# Reading an antibody interface on the protease Prp

A glutamate on a helix of Prp, the ribosomal processing cysteine protease from Eubacteriales, marks the spot where the first and third heavy-chain loops of an antibody Fv converge. Around it lie hydrophobic side chains, other acids and a strand carrying basic residues. The structures and the direction of every binding change below are computed predictions, and none has been checked by measurement.

Target sequence: MITVNIFMSEDDKVIGLEVTGHADYSEFGSDIVCSAVSALTQTALLGLINVAKLDIKYCIDKGLLRFSIPHIEDRDVSLKASAIVDTMVMGLENISKNYSPYIRIVVKREV

Starting Fv: VH: QVQLVQSGAEVKKPGASVKVSCKAFGYTFTIFYIHWVRQAPGQGLEWVGWILNLDGETNYAQKFQGRVTMTRDTSISTAYMELSRLRSDDTAVYYCARSYLRFTGFDIWGQGTMVTVSS VL: DIQMTQSPSSVSASVGDRVTIACRASESIDYRLNWYQQRPGKAPQLLIYAADELESGVPSRFSGSGSGTDFTLTINSLQPEDFATYYCQQNNNYSSTFGGGTKLEIK

Backbone model:
């Protein structure tokens, strides 16, 4: 099972993402879900870095993707980042809709 | 502060309709769901349905299909629930509540709107 | 629709007691279960989401457990403010259903 933690600030902005799951989750459709989640979340990461031009702290390792979104003061950059992230979250919700036994999505609030 | 503020109490006769409003403050209204939940006096909670504020997609509990309509006006960050062909067992407090995803918890609730249906 | 059976319907307990409340779904809902507290005359408040995750600001004496069809809310060391009605809720991708409620009363 893949766990997606979405971290939100007190003002309801996404400030980070963590995806965890085992590399040997091949026993039931989990490799399909793992591939879909990885493609979606890493594409969002690339968009944040290359389209929104943000300095994103991230870690990619076996069964782990983590990134943090810094505070954004520029309105245009903030809009680009929000569009990328909100699209990613909608995609994750859609994957969960079709593959709910294989993916757990949790929204965690900062204080 | 993030909050939901509902319209005031309503008294209706059987057969009439009621429209309850739910205005959002302090967050991005469009990316959240609004759920409607009712509670008859001395009874438990009953889910009525949801609306996604972004595109207006709705889903209603089977019990309310054909009698309930949920809408929103994104320009004023307000969701609406209209219940038609009212009967006495529709007497309840009607709450709006938000969720980030359709399957996540309802983290912010409105204060509730008492709807009384009496002859 | 998924039916949620909540038990007991009421509990009498004292400050300092440990209380458990059970919730059972008519079919598997995986982890998609929430718990709410409702004081008289007030809107419900979210306590637990995703079966076992504490909502921000909720005291650590509250905990949730379970998956699939059987779920439990535990309150350790009851406080005076915990005397309220508690509801479980399934919240799948399309619809939601609440349990019948458990009224927790002071003994």
């Amino acid at each position: 099972m893949i766990t997606v933690n979405i971290f939100m600030s007190e003002d309801d902005k996404v400030i980070g993402l963590e995806v965890t799951g085992h590399a040997d989750y091949s026993e039931f459709g989990s490799d399909i879900v793992c591939s879909a989640v990885s493609a979606l979340t890493q594409t969002a990461l690339l968009g944040l870095i290359n389209v929104a031009k943000l300095d994103i702290k991230y870690c990619i390792d076996k069964g782990l993707l983590r990134f943090s979104i810094p505070h954004i003061e520029d309105r245009d950059v903030s809009l680009k980042a929000s569009a990328i992230v909100d699209t990613m979250v909608m995609g994750l919700e859609n994957i969960s809709k079709n593959y709910s036994p294989y993916i757990r999505i949790v929204v965690k609030r900062e204080v | 502060q993030v909050q939901l503020v509902q319209s005031g109490a309503e008294v209706k006769k059987p057969g009439a309709s009621v429209k309850v409003s739910c205005k959002a403050f302090g967050y991005t209204f469009t990316i959240f769901y609004i759920h409607w939940v009712r509670q008859a006096p001395g009874q438990g909670l009953e889910w009525v349905g949801w609306i996604l504020n972004l595109d207006g997609e709705t889903n209603y509990a089977q019990k309310f299909q054909g009698r309930v309509t949920m809408t929103r006006d994104t320009s004023i960050s307000t969701a609406y629930m209209e219940l038609s062909r009212l009967r006495s067992d529709d007497t309840a407090v009607y709450y709006c509540a938000r969720s980030y995803l359709r399957f996540t918890g309802f983290d912010i609730w409105g204060q509730g709107t008492m709807v009384t249906v009496s002859s | 629709d998924i039916q949620m059976t909540q038990s007991p319907s009421s509990v009498s307990a004292s400050v300092g007691d440990r209380v458990t409340i059970a919730c059972r779904a008519s079919e598997s809902i995986d982890y998609r279960l929430n718990w709410y507290q409702q004081r008289p005359g007030k809107a419900p408040q979210l306590l637990i989401y995703a079966a076992d995750e504490l909502e921000s600001g909720v005291p650590s004496r509250f905990s949730g457990s379970g998956s699939g069809t059987d779920f439990t809310l535990t309150i350790n060391s009851l406080q005076p403010e915990d005397f309220a009605t508690y509801y479980c809720q399934q919240n799948n991708n399309y619809s939601s259903t609440f349990g019948g409620g458990t009224k927790l009363e002071i003994k």

Binder residues are marked HC (heavy chain) or LC (light chain) and numbered sequentially along each chain. Unmarked residues, such as that glutamate, E93, belong to the target. Each step mutates the current lead, the best design so far, and is compared with it.

## Step 1: HC I31R

Problem: Is the predicted effect of HC I31R on affinity enhancing, neutral or detrimental?

Solution: Strongly enhancing. In CDR-H1, the isoleucine only grazes D86. Arginine lies against helix residues D86 and V89 and forms a salt bridge with D86, while HC L101 gains contact with I105. A long side chain with a positive tip appears to suit an acid set beside a hydrophobic surface. This variant becomes the current lead.

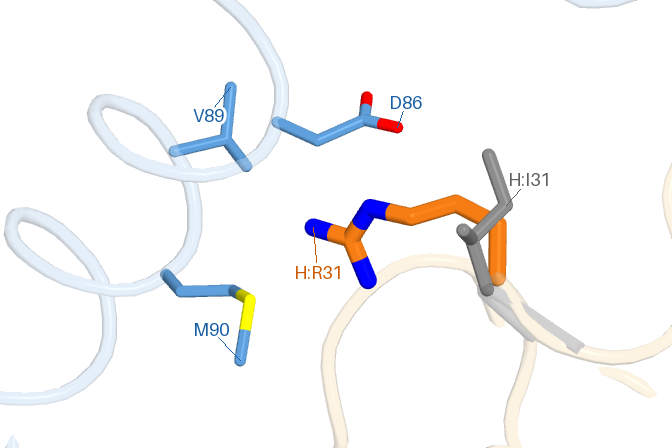
HC I31R beside target D86, V89 and M90, with the old side chain gray, the new one orange and target residues blue. Throughout, dashed lines are the polar contacts of just the one model drawn; only those that persist from model to model count as bonds in the text.

## Step 2: HC R31I + LC R32M

Problem: Is modelled binding worse or better with HC R31I + LC R32M?

Solution: Worse. Isoleucine still touches D86 but gives up the salt bridge and the V89 contact. In CDR-L1, methionine loses the hydrogen bond that LC R32 makes to S96. Step 1 suggests that the reversion is costly, but the methionine's own effect is unclear. Neither is kept.

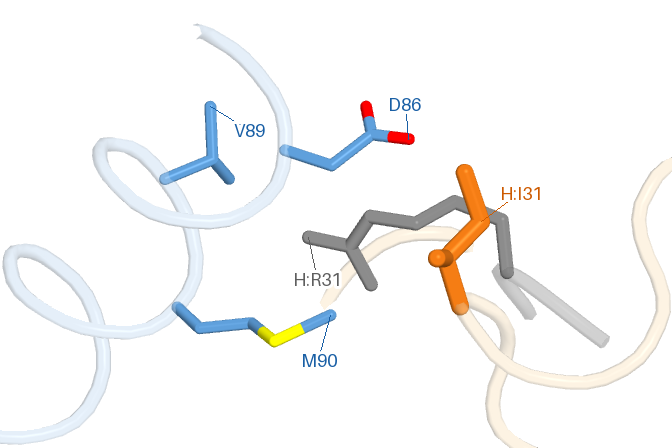
HC R31I beside target D86, V89 and M90.

## Step 3: HC R31Y + LC N93L + LC Y94L

Problem: Compared with the current lead, does HC R31Y + LC N93L + LC Y94L improve predicted binding?

Solution: No, it declines sharply. The mutations remove the arginine paired with D86 and two CDR-L3 side chains resting on K97, of which LC N93 also hydrogen-bonds to the S96 backbone. The variant cannot be placed reliably on the target, so its new contacts are unknown and no single mutation can be blamed.

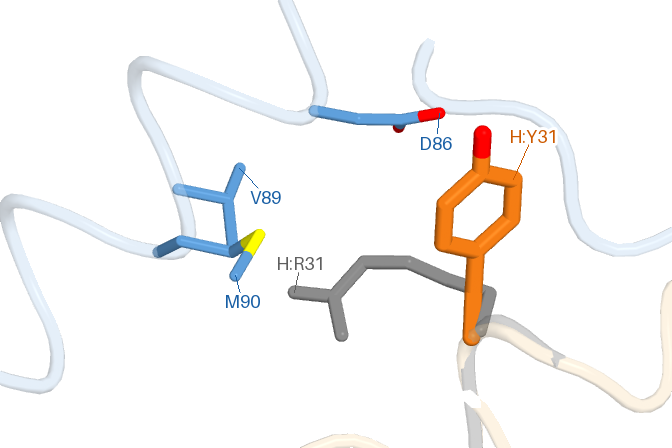
HC R31Y with target D86, V89 and M90.

## Step 4: HC Y100L

Problem: Is HC Y100L expected to weaken or strengthen association with the target?

Solution: It weakens it greatly. This CDR-H3 tyrosine spans a hydrophobic patch formed by M8, V89 and V107, whereas leucine reaches only V107. Hydrophobic character alone seems insufficient without the ring's reach and shape. New contacts from HC F103 to E93 and from LC R32 to the S96 backbone do not compensate, and tyrosine stays.

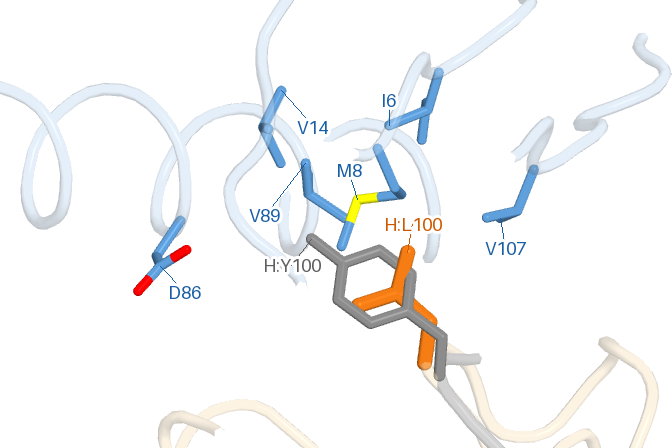
HC Y100L among target I6, M8, V14, D86, V89 and V107.

## Step 5: LC A50W

Problem: Classify the computed effect of LC A50W on affinity: enhancing, neutral or detrimental?

Solution: Strongly detrimental. This CDR-L2 alanine sits close enough to the target strand for its backbone to hydrogen-bond with R104. Tryptophan may be too bulky for so close an approach, although the variant yields no dependable bound structure to confirm that. Alanine stays.

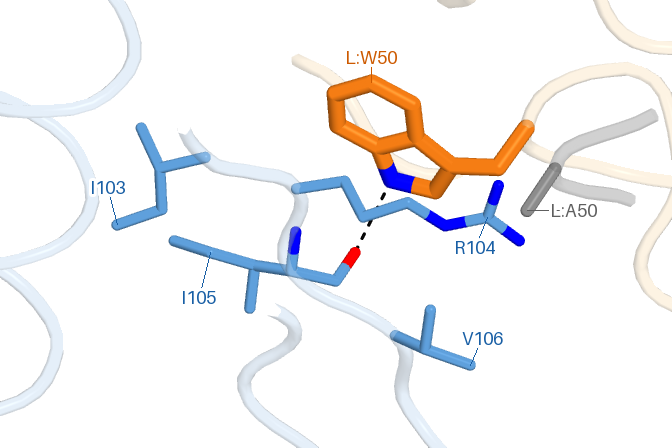
LC A50W beside target I103, R104, I105 and V106.

## Step 6: HC R31Y + LC Y94Q

Problem: Is predicted binding worse or better with HC R31Y + LC Y94Q?

Solution: Far worse. The new tyrosine touches and hydrogen-bonds to D86, but it lacks arginine's charge and misses V89. Glutamine merely brushes K97, where the LC Y94 ring rests in the lead. Either loss could contribute, and both mutations are dropped.

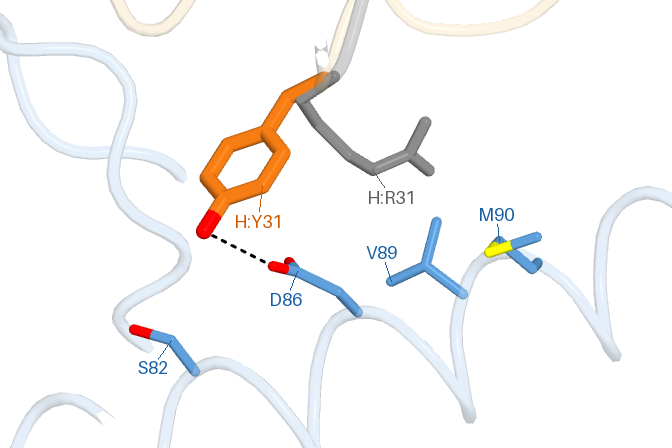
HC R31Y near target S82, D86, V89 and M90.

## Step 7: HC R102A + LC D30L + LC D52E

Problem: Is the HC R102A + LC D30L + LC D52E version predicted to bind better than the current lead?

Solution: Yes, binding improves. In CDR-H3, alanine gives up arginine's packing against E93 but keeps the backbone hydrogen bond. In CDR-L1, leucine settles onto S100 and P101, which the aspartate hardly reaches. In CDR-L2, glutamate loses the R104 salt bridge in this model.

HC L101 and HC T104 also gain contact with V107 as LC Y49 loses it. Added nonpolar packing plausibly outweighs the losses, though this step cannot divide the credit. All three mutations enter the current lead.

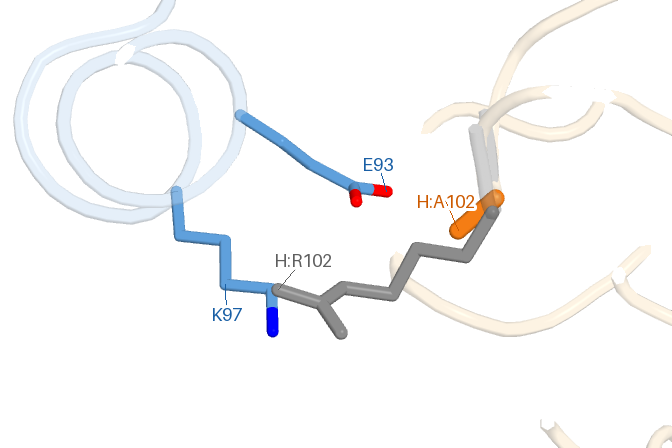
HC R102A beside target E93 and K97.

## Step 8: HC L54Y + LC Y49E + LC E53D

Problem: Does HC L54Y + LC Y49E + LC E53D weaken or strengthen the modelled association?

Solution: It weakens it greatly. In CDR-H2, tyrosine loses the leucine's contact with M90. Framework residue LC Y49 rests on V106, but its replacement only skims V107. The shorter acid at LC 53 pairs with R104 instead of K108 and leaves V106. HC L101 and HC T104 also come off V107. Lost hydrophobic cover is a likely cause, and the lead stands.

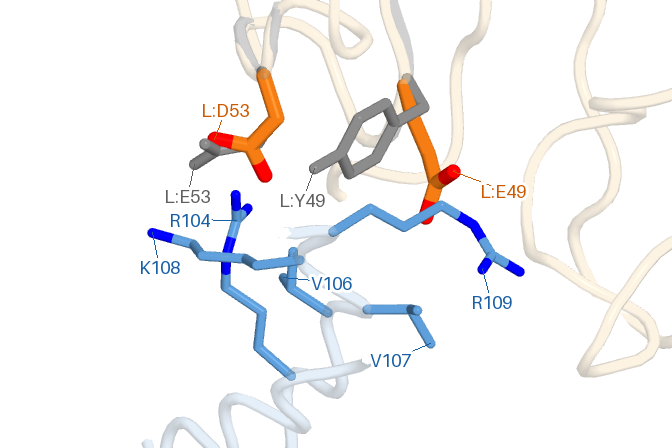
LC E53D + LC Y49E along target R104, V106, V107, K108 and R109.

## Step 9: HC R31H

Problem: Is HC R31H enhancing, neutral or detrimental for predicted affinity?

Solution: Detrimental. Histidine still touches D86, but a hydrogen bond replaces the salt bridge, and HC L101 and HC T104 lose V107. Because histidine is shorter and mostly uncharged at neutral pH, this single mutation suggests that arginine's reach and charge matter. Arginine stays.

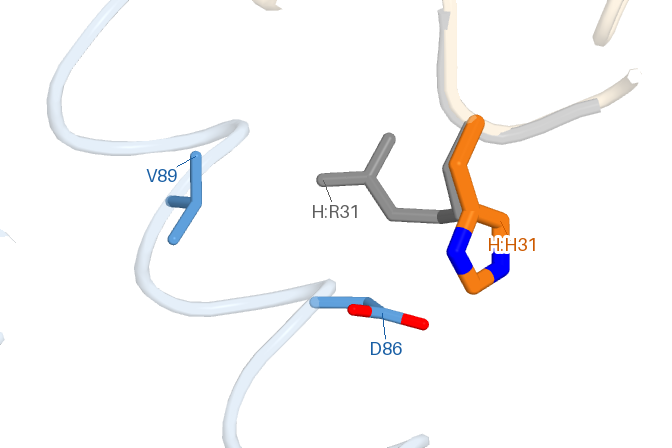
HC R31H beside target D86 and V89.

## Step 10: HC L101M + LC R32Y + LC Y49F

Problem: Is computed binding worse or better with HC L101M + LC R32Y + LC Y49F?

Solution: Worse. Methionine in CDR-H3 keeps E93 but trades V107 for I105. Tyrosine at LC 32 gains a hydrogen bond to S96, while phenylalanine at LC 49 sits more loosely on V106. Elsewhere, HC T104 loses V107, LC L30 loses P101 and LC A50 loses V106. The new bond apparently cannot repay this scattered loss of packing, and the variant is set aside.

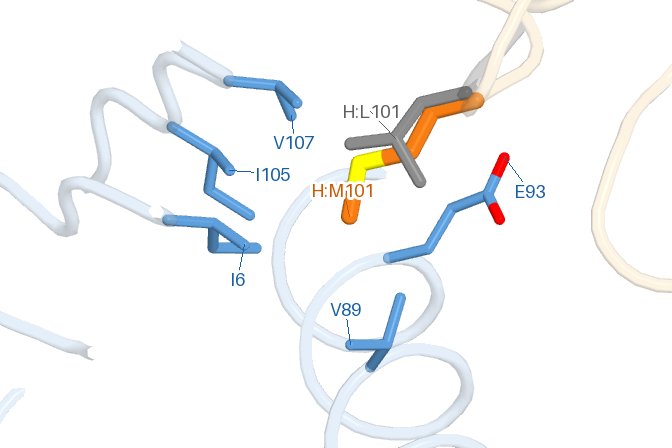
HC L101M among target I6, V89, E93, I105 and V107.

## Step 11: HC Y33R

Problem: Against the current lead, does HC Y33R improve predicted binding?

Solution: No, binding is on a par. The CDR-H1 tyrosine both lies against E93 and hydrogen-bonds to it, whereas arginine forms a salt bridge. The two ways of engaging this glutamate appear roughly equivalent, so an added charge pair need not be a gain. The lead keeps tyrosine.

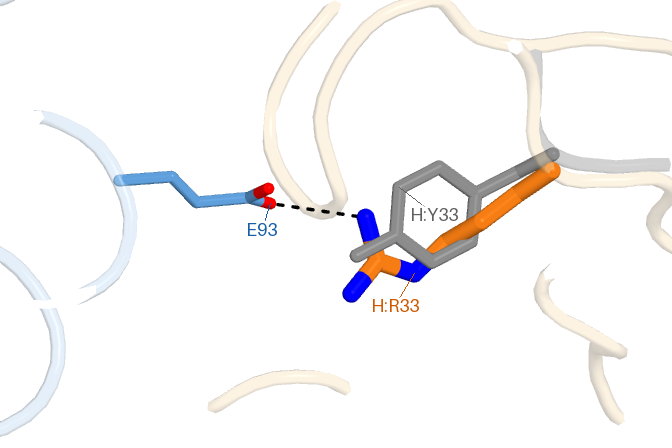
HC Y33R beside target E93.

## Step 12: HC R31M + LC Y31L + LC Y94D

Problem: Is HC R31M + LC Y31L + LC Y94D predicted to weaken or strengthen the association?

Solution: It weakens it greatly. Methionine cannot form the D86 salt bridge. Leucine removes a CDR-L1 tyrosine that covers R104 and I105 and hydrogen-bonds to the I105 backbone, and aspartate removes the ring on K97. Any of these could matter, but the modelled complex is too uncertain to say which. None is kept.

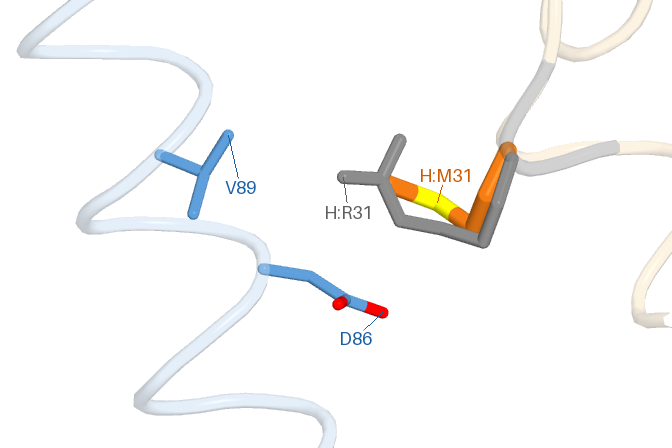
HC R31M near target D86 and V89, with the variant overlaid on the earlier design's pose.

## Step 13: HC L54F + HC R98T + HC Y100W

Problem: Classify the predicted effect of HC L54F + HC R98T + HC Y100W on affinity: enhancing, neutral or detrimental?

Solution: Strongly detrimental. Phenylalanine preserves contact with M90. Threonine in CDR-H3 removes a positive charge close to R109, but also the salt bridge to D12. Tryptophan covers M8 and V107 yet misses V89, as leucine does in step 4. The D12 and V89 losses are plausible causes, though they are not separated here. The lead is unchanged.

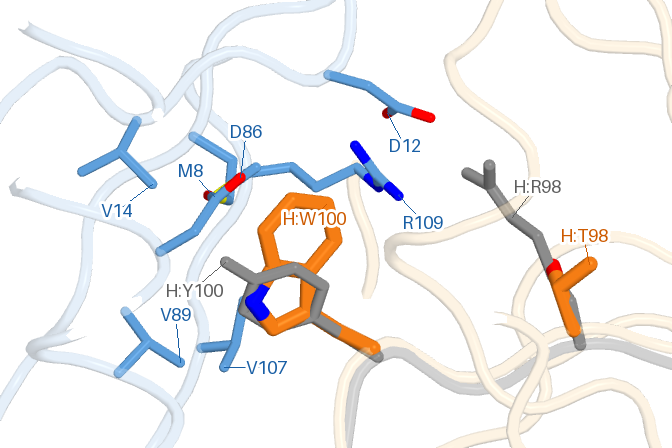
HC Y100W + HC R98T with target M8, D12, V89, V107 and R109.

## Step 14: LC L30D

Problem: Is binding expected to be worse or better with LC L30D?

Solution: Worse. Aspartate forms a salt bridge with R104 but abandons S100 and P101. LC Y49 also leaves V106, and LC A50 loses its backbone hydrogen bond to R104. This reversion isolates one mutation from step 7 and supports a contribution from the leucine, probably through its packing. Leucine stays.

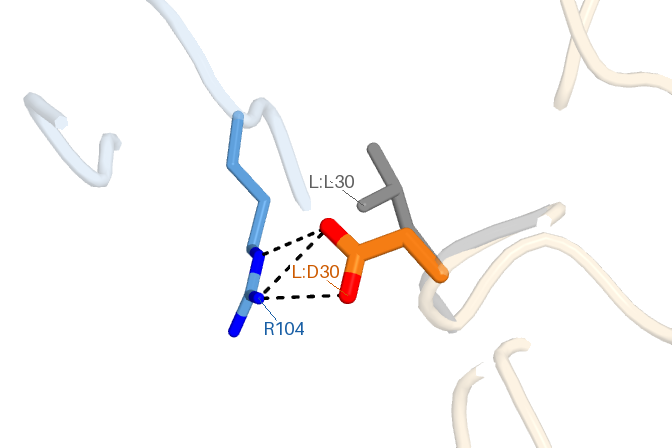
LC L30D beside target R104, with the old binder overlaid on the new pose.

## Step 15: HC R31I + HC Y33V

Problem: Does HC R31I + HC Y33V improve modelled binding over the current lead?

Solution: No, it declines steeply. Isoleucine scarcely reaches D86, and valine makes no lasting contact with the target, so CDR-H1 lets go of both D86 and E93. HC L101 and HC T104 lose V107 as well. Short nonpolar side chains seem poorly matched to these acids, and neither is retained.

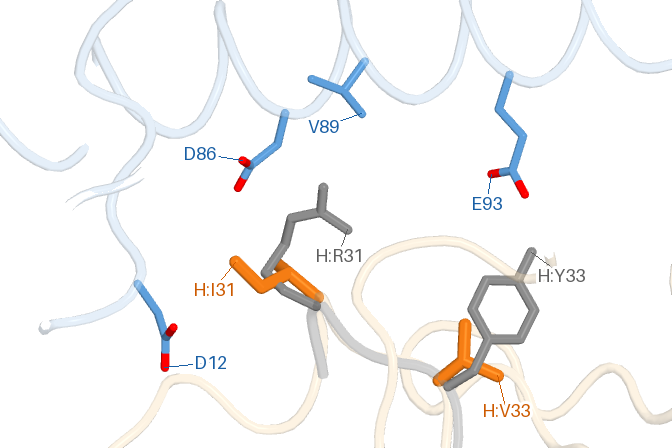
HC R31I + HC Y33V with target D12, D86, V89 and E93.

## Step 16: HC R98W + LC Y31W + LC R32L

Problem: Does HC R98W + LC Y31W + LC R32L weaken or strengthen the computed association?

Solution: It weakens it greatly. Tryptophan at HC 98 leans on R109 but forfeits the D12 salt bridge. Tryptophan at LC 31 touches M1, I103 and R104, giving up I105 and its backbone hydrogen bond. Leucine at LC 32 loses only glancing contacts. The unmutated HC R31 also moves from D86 to M90, and HC F32 leaves D12, suggesting a broader shift of the interface. The lead stands.

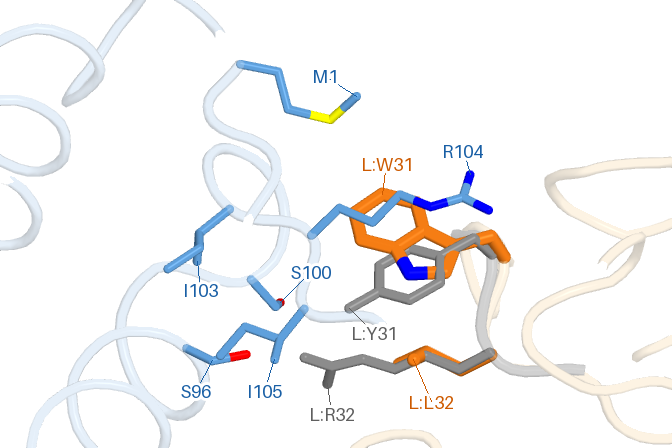
LC Y31W + LC R32L among target M1, S96, S100, I103, R104 and I105.

## Step 17: HC L52R + LC I29V

Problem: Is the modelled effect of HC L52R + LC I29V on affinity enhancing, neutral or detrimental?

Solution: Enhancing. Neither HC 52 in CDR-H2 nor LC 29 in CDR-L1 consistently touches the target, before or after mutation, so the contacts do not explain the gain. Both mutations are carried into the current lead.

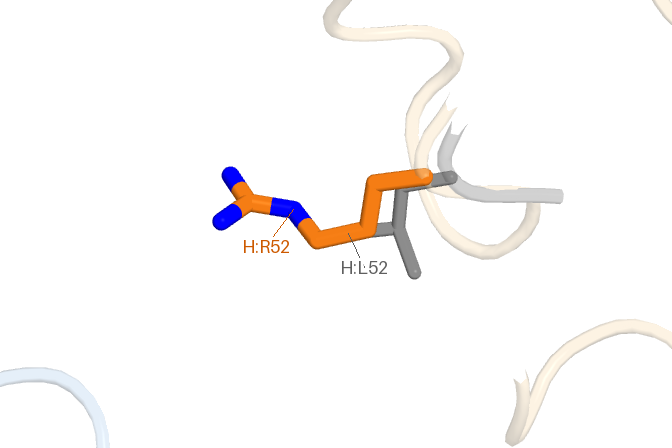
HC L52R, with no target residue near enough to be drawn.

## Step 18: HC Y33H

Problem: Is predicted binding worse or better with HC Y33H?

Solution: Worse. Histidine only brushes E93 and loses tyrosine's hydrogen bond. Packing is also lost between HC R31 and D86, and from HC L101 and HC T104 to V107. Since tyrosine and arginine fare alike, this position probably needs a hydrogen-bond donor long enough to reach the glutamate. Tyrosine stays.

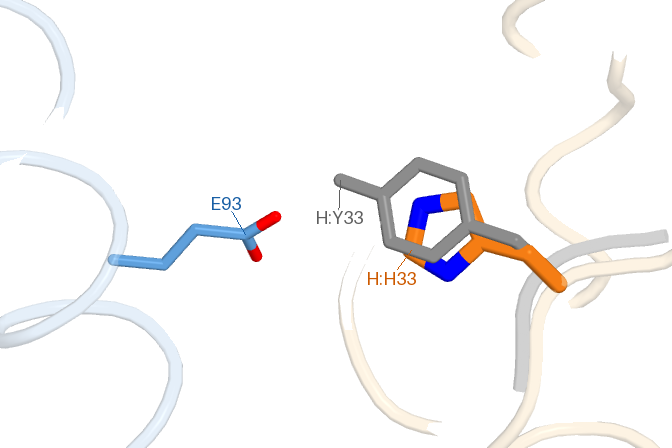
HC Y33H beside target E93.

## The resulting design

The best design is the lead from step 17, predicted to bind far better than the start. It carries HC I31R + HC L52R + HC R102A + LC I29V + LC D30L + LC D52E. Its interface is modelled with confidence, and here LC E52 does form a salt bridge with R104.

Final Fv: VH: QVQLVQSGAEVKKPGASVKVSCKAFGYTFTRFYIHWVRQAPGQGLEWVGWIRNLDGETNYAQKFQGRVTMTRDTSISTAYMELSRLRSDDTAVYYCARSYLAFTGFDIWGQGTMVTVSS VL: DIQMTQSPSSVSASVGDRVTIACRASESVLYRLNWYQQRPGKAPQLLIYAAEELESGVPSRFSGSGSGTDFTLTINSLQPEDFATYYCQQNNNYSSTFGGGTKLEIK

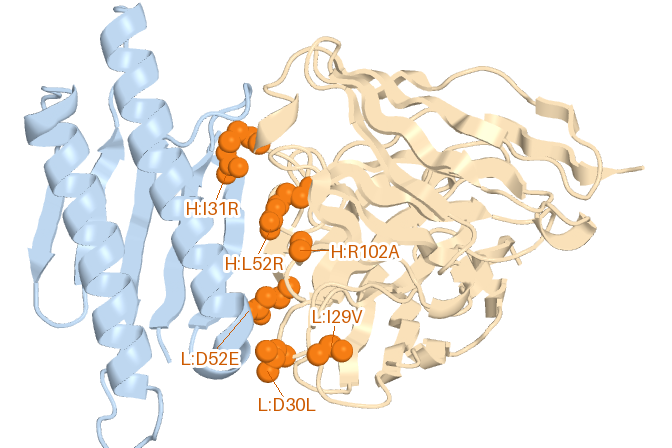
The whole final complex, with the target pale blue, the binder pale orange and side chains that differ from the start as orange spheres.

## What Prp wants from a binder

At the helix acids, the predictions favor long polar side chains: arginine at HC 31 for D86, and tyrosine or arginine at HC 33 for E93. For packing, they favor tyrosine at HC 100 across M8, V89 and V107, leucine at LC 30 on S100 and P101, and a small alanine at LC 50 against the strand. Single mutations support each of these preferences.

With less certainty, because the mutations come in groups, they favor keeping HC R98 paired with D12, LC Y31 bonded to the I105 backbone, LC Y94 on K97, and hydrophobic cover over M90, V106 and V107. Acids at LC 52 and LC 53 complement R104 and K108 in the final model, while HC 102 can be small because it bonds to E93 through its backbone.

The predictions disfavor short or uncharged replacements facing D86, histidine at HC 33, leucine at HC 100 and tryptophan at LC 50. They also weigh against giving up established packing merely to add a salt bridge or hydrogen bond.